# Substitutions in a minibinder against ribosomal protein uL6

The target was large ribosomal subunit protein uL6.

Target sequence: MARIGKKPIQVPDKVKVSYTDRCITVSSDKGVLSRTVQGDVDLEIKEDHIHVVAGSENRKVLALQGLYRSLVNNMVQGVSTGFSRSLEINGIGYRVELNGQTVVLNIGYSHPINFELPDGVTAKVEKNVLTLASIDKELLGQTAASIRKLRPPEPYKGRGIKYTDEHIQRKAGKTK

Starting binder sequence: ENFVQMMVRLADKLFDAAERIIEKLREAGIDEEEVEEIEDELYQRIIDFLDYLADNPAKFWEFADWLDANQ

The two are predicted to dock like this:
Amino acid sequence: MARIGKKPIQVPDKVKVSYTDRCITVSSDKGVLSRTVQGDVDLEIKEDHIHVVAGSENRKVLALQGLYRSLVNNMVQGVSTGFSRSLEINGIGYRVELNGQTVVLNIGYSHPINFELPDGVTAKVEKNVLTLASIDKELLGQTAASIRKLRPPEPYKGRGIKYTDEHIQRKAGKTK
Amino acid sequence: ENFVQMMVRLADKLFDAAERIIEKLREAGIDEEEVEEIEDELYQRIIDFLDYLADNPAKFWEFADWLDANQ
């Protein structure tokens, strides 16, 4: 039986990987990401793939193996192709604009909300759709969630900020 | 605040809870072969959930915010 943590991470030719002092660095022409590997896991760097190695058969260590497999895979994919997420700003009188690195949101507060994008996240606006992009999937996810939190969607499909693909979440209790 | 540290803490809590469940099944006299099958499935589901959250950091942060609001 193949566990996710034991599956190799494929490394495209354009991605350079280094691993020293338990710090993995992945890089490309798009940027550089680094992460320290902690716990009873390690990495084996091969020419075109990476293995995450568990130090024991302890179930917590095997879960950590899977966690780091996902995290390192996200780093490789991020510097390779990048990630994006889109938000819809829905509601009468609601609007979204960009002013440099600041997302300006008119979402029902007495004043516009100025959301400063962190370094490493870029954005574009087309009508009521805000698209965020980054090589850092964790930063992108945190940024997207922070913006959505400013005005979460109403239960009646009315106003709010939603992910463009979020419509699956209205069926409570569904996972995967 | 650190995403990785929060994920590791979540993993620790989930596996500790799973170990307690498995111990109770053994104390109840459930057949060891059946307990091992349940244990494998339970741990696999925990790993799959953690992998899902690691692959979907936005969902992790929404989940964390929900827990804070409803604790």

All structures and binding effects described here were computed, not measured.

Trial 1. The D65L substitution left predicted affinity about where it was in the starting design, which remained the reference. In the binder's third helix, D65 had formed a salt bridge with target K149. Leucine lay against that lysine and target A145, while binder Q44 lost its hydrogen bond to target R3. The added nonpolar contact may have offset the lost polar ones.

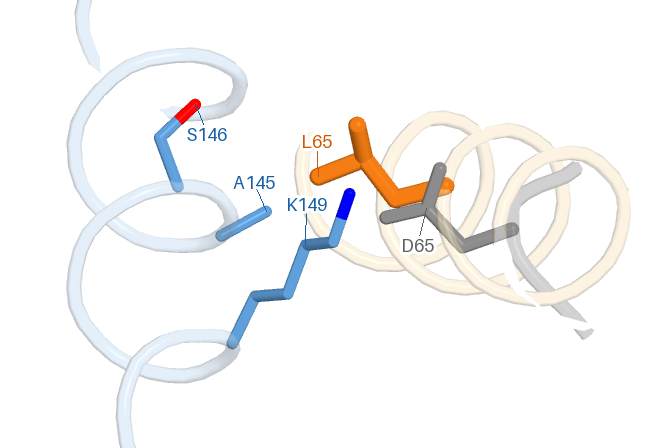
D65L is shown near target A145, S146 and K149, with the old side chain in gray, the new one in orange and target residues in blue. In every panel, a dashed line is a polar contact in that particular model; only those that persist from model to model count as bonds in the text.

Trial 2. Next came E39D, which made little difference to predicted binding. In the binder's second helix, E39 had only grazed target R59, whereas the shorter aspartate formed a salt bridge with it. Binder A58 also met target Y163. An ion pair must compete with water, which may be why this one brought no clear gain. The reference kept E39.

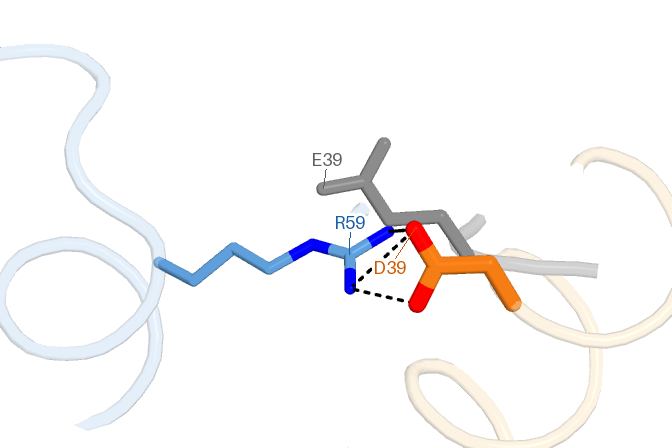
E39D is shown beside target R59.

Trial 3. With Y43D+K59E, the modelled complex seemed far more tightly bound, and this variant became the reference. In the second helix, binder Y43 had rested against target R59; aspartate kept that contact and added a salt bridge. In the third helix, binder K59 had no stable partner, but glutamate paired with target R85. Binder E62 also gained a salt bridge to target R148. Acidic side chains plausibly suited these arginines, although neither substitution could be credited alone.

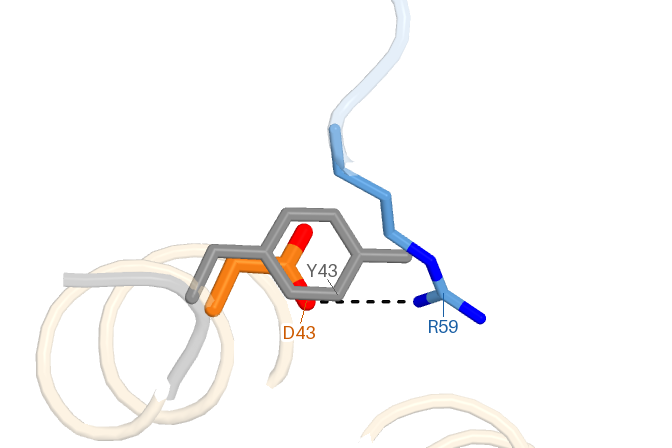
Y43D is shown beside target R59.

Trial 4. For W61D, predicted binding deteriorated sharply relative to the reference. The binder's third-helix tryptophan had lain against target Q142. Aspartate instead touched target A145 and formed a salt bridge with target K149. Binder E62 lost its packing against target R148 and its hydrogen bond to target Y163, and binder A54 parted from target L67. A new charge pair apparently could not replace the broad aromatic surface, and W61 stayed.

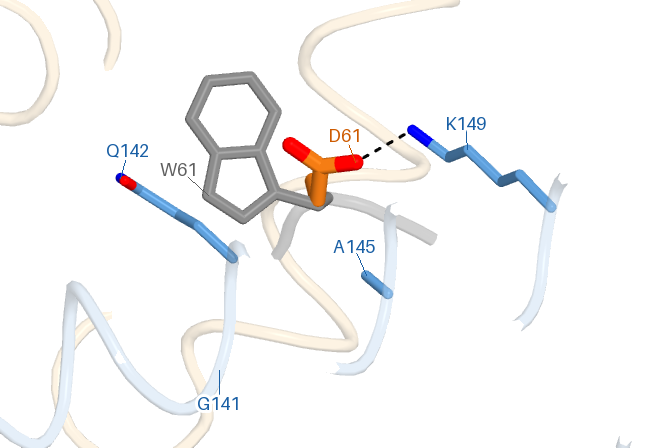
W61D is shown among target G141, Q142, A145 and K149.

Trial 5. The D12A+E39W substitutions severely compromised predicted affinity and were dropped. In the reference, D12 in the binder's first helix formed a salt bridge with target K60, and binder E39 by now formed one with target R59. Alanine scarcely reached the lysine, while tryptophan leaned on the arginine without balancing its charge. Binder A54 also lost contact with target L67. Removing both acids probably weakened the match to this basic patch, but the share of each substitution was unresolved.

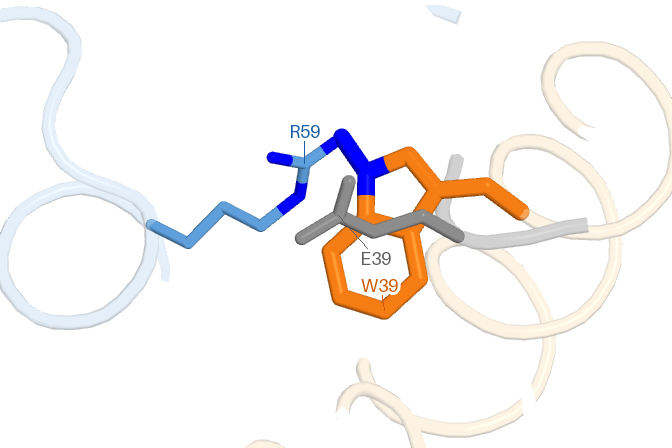
E39W is shown beside target R59.

Trial 6. The next substitution was A54T, and it hurt predicted binding. Binder A54, late in the second helix, had touched target L67. Threonine instead met target S70 and L71 and made a backbone hydrogen bond to target N74, while binder D65 lost its packing against target K149. Despite the new contacts, a larger, branched side chain may have fitted poorly so close to the target helix. Alanine was retained.

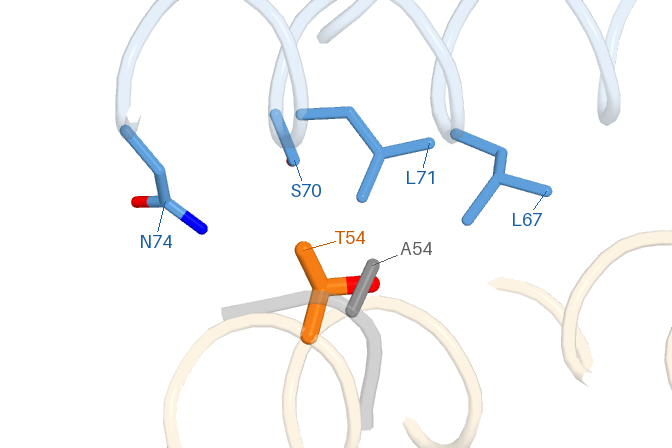
A54T is shown with target L67, S70, L71 and N74.

Trial 7. With D51I, the complex was predicted to be more tightly bound, and the substitution entered the reference. In the second helix, binder D51 had only brushed target G66, L67 and S70. Isoleucine settled against that glycine, whose lack of a side chain leaves room for a nonpolar group to approach. Elsewhere, binder E1 gained a salt bridge to target R35 and binder I47 met target L62, while binder A54 left target L67. Better nonpolar packing was a plausible cause of the gain.

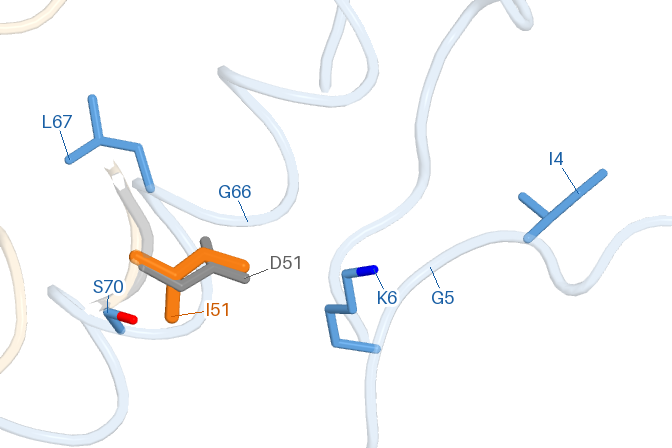
D51I is shown with target I4, G5, K6, G66, L67 and S70.

Trial 8. For F60A, computed binding improved over the reference, and the substitution was carried forward. Neither phenylalanine nor alanine at this third-helix position made lasting contact with the target. Binder E1 lost its interactions with target R35, and binder D65 its packing against target K149. These contacts did not explain the improvement.

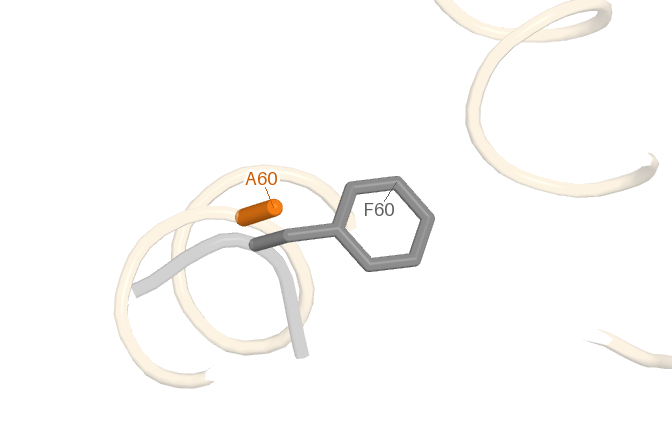
F60A is shown with no target residue near enough to be drawn.

Trial 9. The D43Y+E59K substitutions reduced predicted affinity and were not kept. They restored the starting residues at both binder positions: Y43 touched target R59 without a salt bridge, and K59 lost the link to target R85. Binder D40 picked up a salt bridge to target R59, while binder I47 left target L62. This reversal supported the result of trial 3, again without separating the two positions.

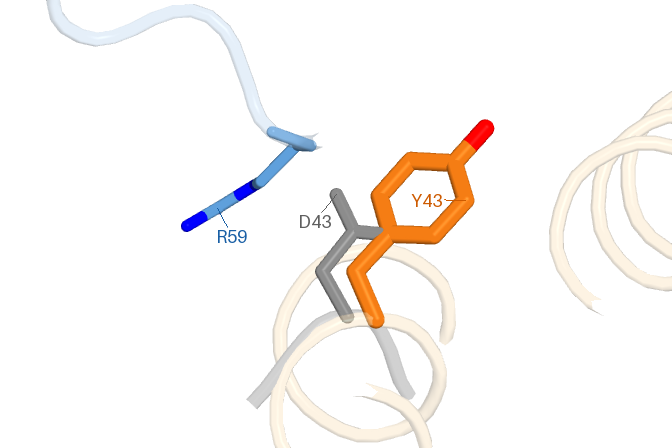
D43Y is shown beside target R59.

Trial 10. Then came Q44N, which did not appreciably change predicted binding. In the second helix, binder Q44 had lain against target R3 and hydrogen-bonded to it. The shorter asparagine turned to target M1, touching it and bonding to its backbone. One polar contact near the target's N-terminus seemed about as useful as another, and Q44 stayed.

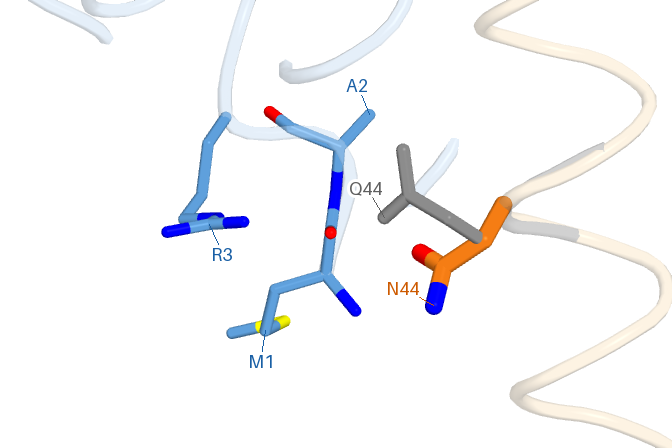
Q44N is shown with target M1, A2 and R3.

Trial 11. With D43N, the modelled complex seemed about as tightly bound, so the reference kept D43. Asparagine stayed against target R59 and replaced the salt bridge with a hydrogen bond. Binder E19 gained packing against that arginine, binder E39 lost its salt bridge to it, and binder Q44 bonded to the backbone of target A2. A small polar side chain therefore appeared sufficient at binder position 43, even without a charge.

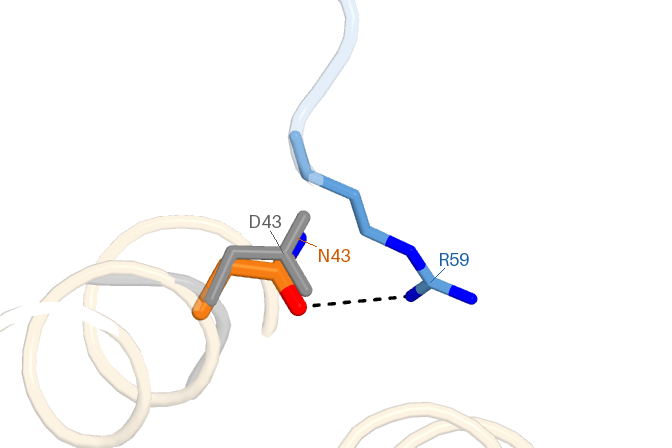
D43N is shown beside target R59.

Trial 12. For I51V, predicted binding persisted essentially unchanged. Valine touched target I4 and G66, just as isoleucine did in the reference. Both side chains are branched and nonpolar, and the extra carbon of isoleucine seemed to add little. The reference retained I51.

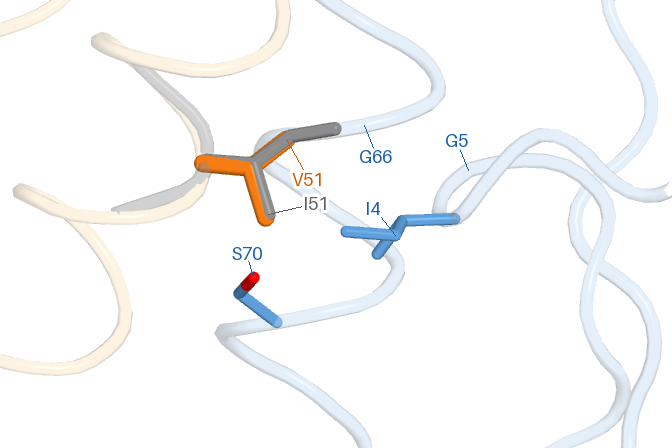
I51V is shown with target I4, G5, G66 and S70.

Trial 13. The Q44D substitution spared predicted affinity but was not adopted. Aspartate gave up the glutamine's hydrogen bond and packing with target R3 and rested against target M1, forming no salt bridge despite its charge. Together with trial 10, this suggested that the bond to target R3 was dispensable.

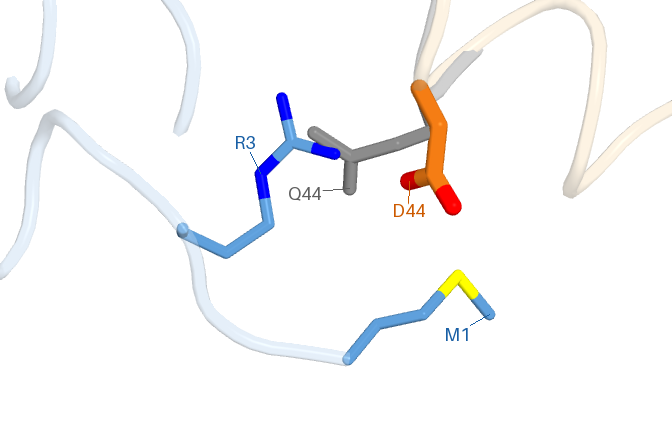
Q44D is shown with target M1 and R3.

Trial 14. Next was L50G, which left computed binding much the same. In the second helix, binder L50 had only skimmed target A63, and glycine made no persistent contact. Glycine tends to destabilize helices, but no clear cost appeared here, perhaps because the leucine contributed so little to the interface. L50 remained in the reference.

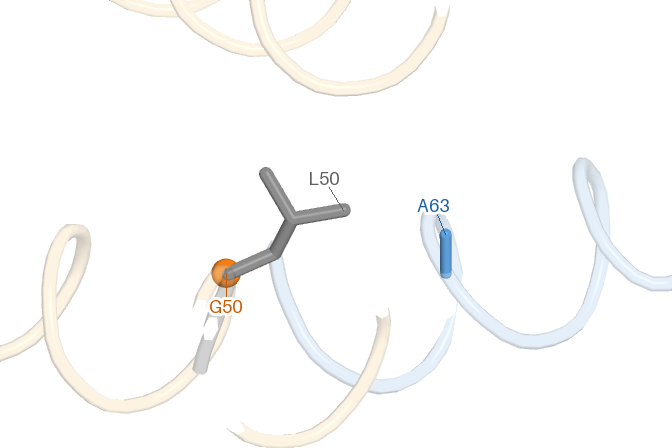
L50G is shown near target A63.

Trial 15. With M7F+E19D, the complex was predicted to hold together about as tightly, and the reference stood. Both positions lay in the binder's first helix. Phenylalanine kept the methionine's contact with target L67 and also reached target A63, while aspartate preserved the salt bridge to target R59. Binder F3 and V4 gained contact with target L67, and binder I47 with target R59. However, binder F15 and I47 left target A63, and binder E39 lost its salt bridge. The gains and losses may have cancelled.

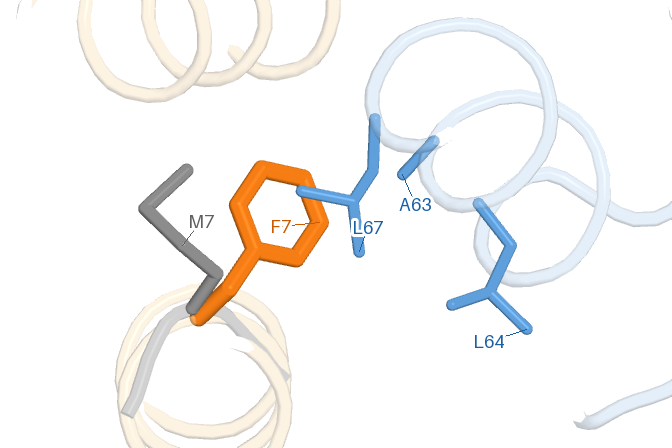
M7F is shown with target A63, L64 and L67.

Trial 16. For F15M, predicted binding deteriorated relative to the reference. In the first helix, binder F15 had spanned target R59, K60 and A63. Methionine reached the two basic residues but not the alanine, while binder Q44 gained a hydrogen bond to the backbone of target A2. A rigid, flat ring probably covered this surface better than a flexible chain, and F15 was kept.

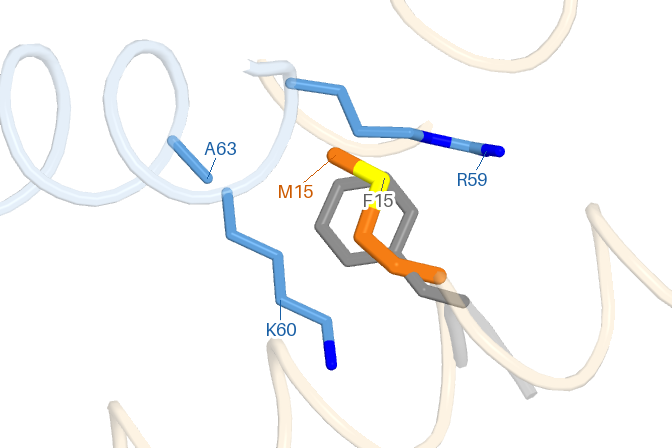
F15M is shown with target R59, K60 and A63.

Trial 17. The E19D+I51D substitutions left predicted affinity roughly intact and were not carried forward. Binder D19 maintained the salt bridge to target R59. Binder D51 gave up packing against target I4 and G66 but paired with target K6. Binder E39 lost its salt bridge, and binder A54 its backbone hydrogen bond to target N74. Aspartate at position 51 had lacked a charged partner before trial 7, so the new pairing may have compensated here, though the accompanying substitution left this uncertain.

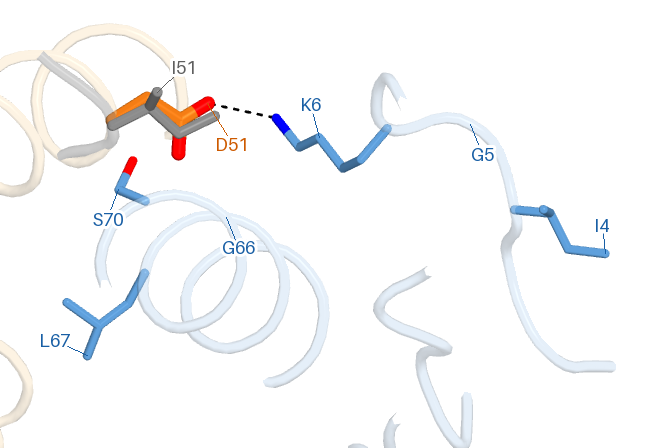
I51D is shown with target I4, G5, K6, G66, L67 and S70.

Trial 18. Then came A54N, which badly hurt predicted binding and was discarded. Asparagine pressed against target L67 and S70, and the alanine's backbone hydrogen bond to target N74 disappeared. Binder E39 also lost its salt bridge to target R59, and binder I47 its contact with target L62. Since threonine had made the backbone bond and still fared worse than alanine, crowding was the likelier common explanation.

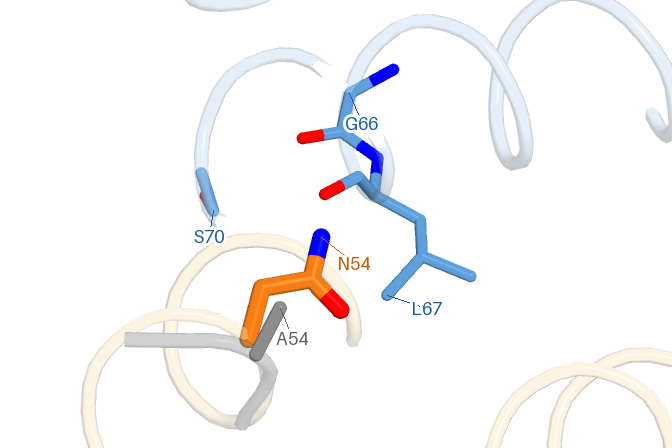
A54N is shown with target G66, L67 and S70.

The best design overall was the reference established in trial 8, carrying Y43D+D51I+K59E+F60A. It was predicted to bind far better than the starting design, and its interface was modelled with confidence.

Final binder sequence: ENFVQMMVRLADKLFDAAERIIEKLREAGIDEEEVEEIEDELDQRIIDFLIYLADNPAEAWEFADWLDANQ

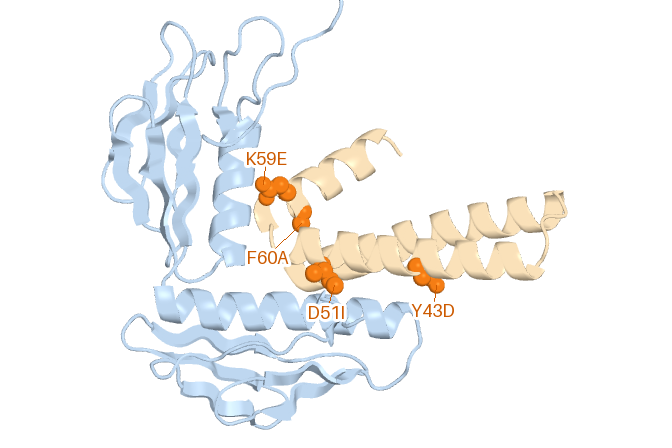
The whole final complex is shown with the target in pale blue, the binder in pale orange and the side chains that differ from the start as orange spheres.

Against this target, the predictions favored an acidic binder surface arranged around a few well-fitted nonpolar side chains. Binder E19, E39 and D43 surrounded target R59, while binder D12, E59, E62 and D65 paired with target K60, R85, R148 and K149, respectively. Binder D43 and E59 were favored together over tyrosine and lysine. Some individual charges were dispensable, since asparagine served at position 43 and leucine at 65.

For packing, the predictions favored aromatic side chains at binder position 15, over target R59, K60 and A63, and at position 61, against target Q142. They preferred a small alanine at binder position 54. Isoleucine or valine suited position 51, beside target I4 and G66, although aspartate was tolerated in a variant where it reached target K6. Alanine was preferred to phenylalanine at binder position 60 for no evident reason, and positions 44 and 50 accepted the changes tried. The changes to avoid, by these predictions, were enlarging binder A54, giving up the ring of F15 or W61, and replacing both D12 and E39 with nonpolar residues.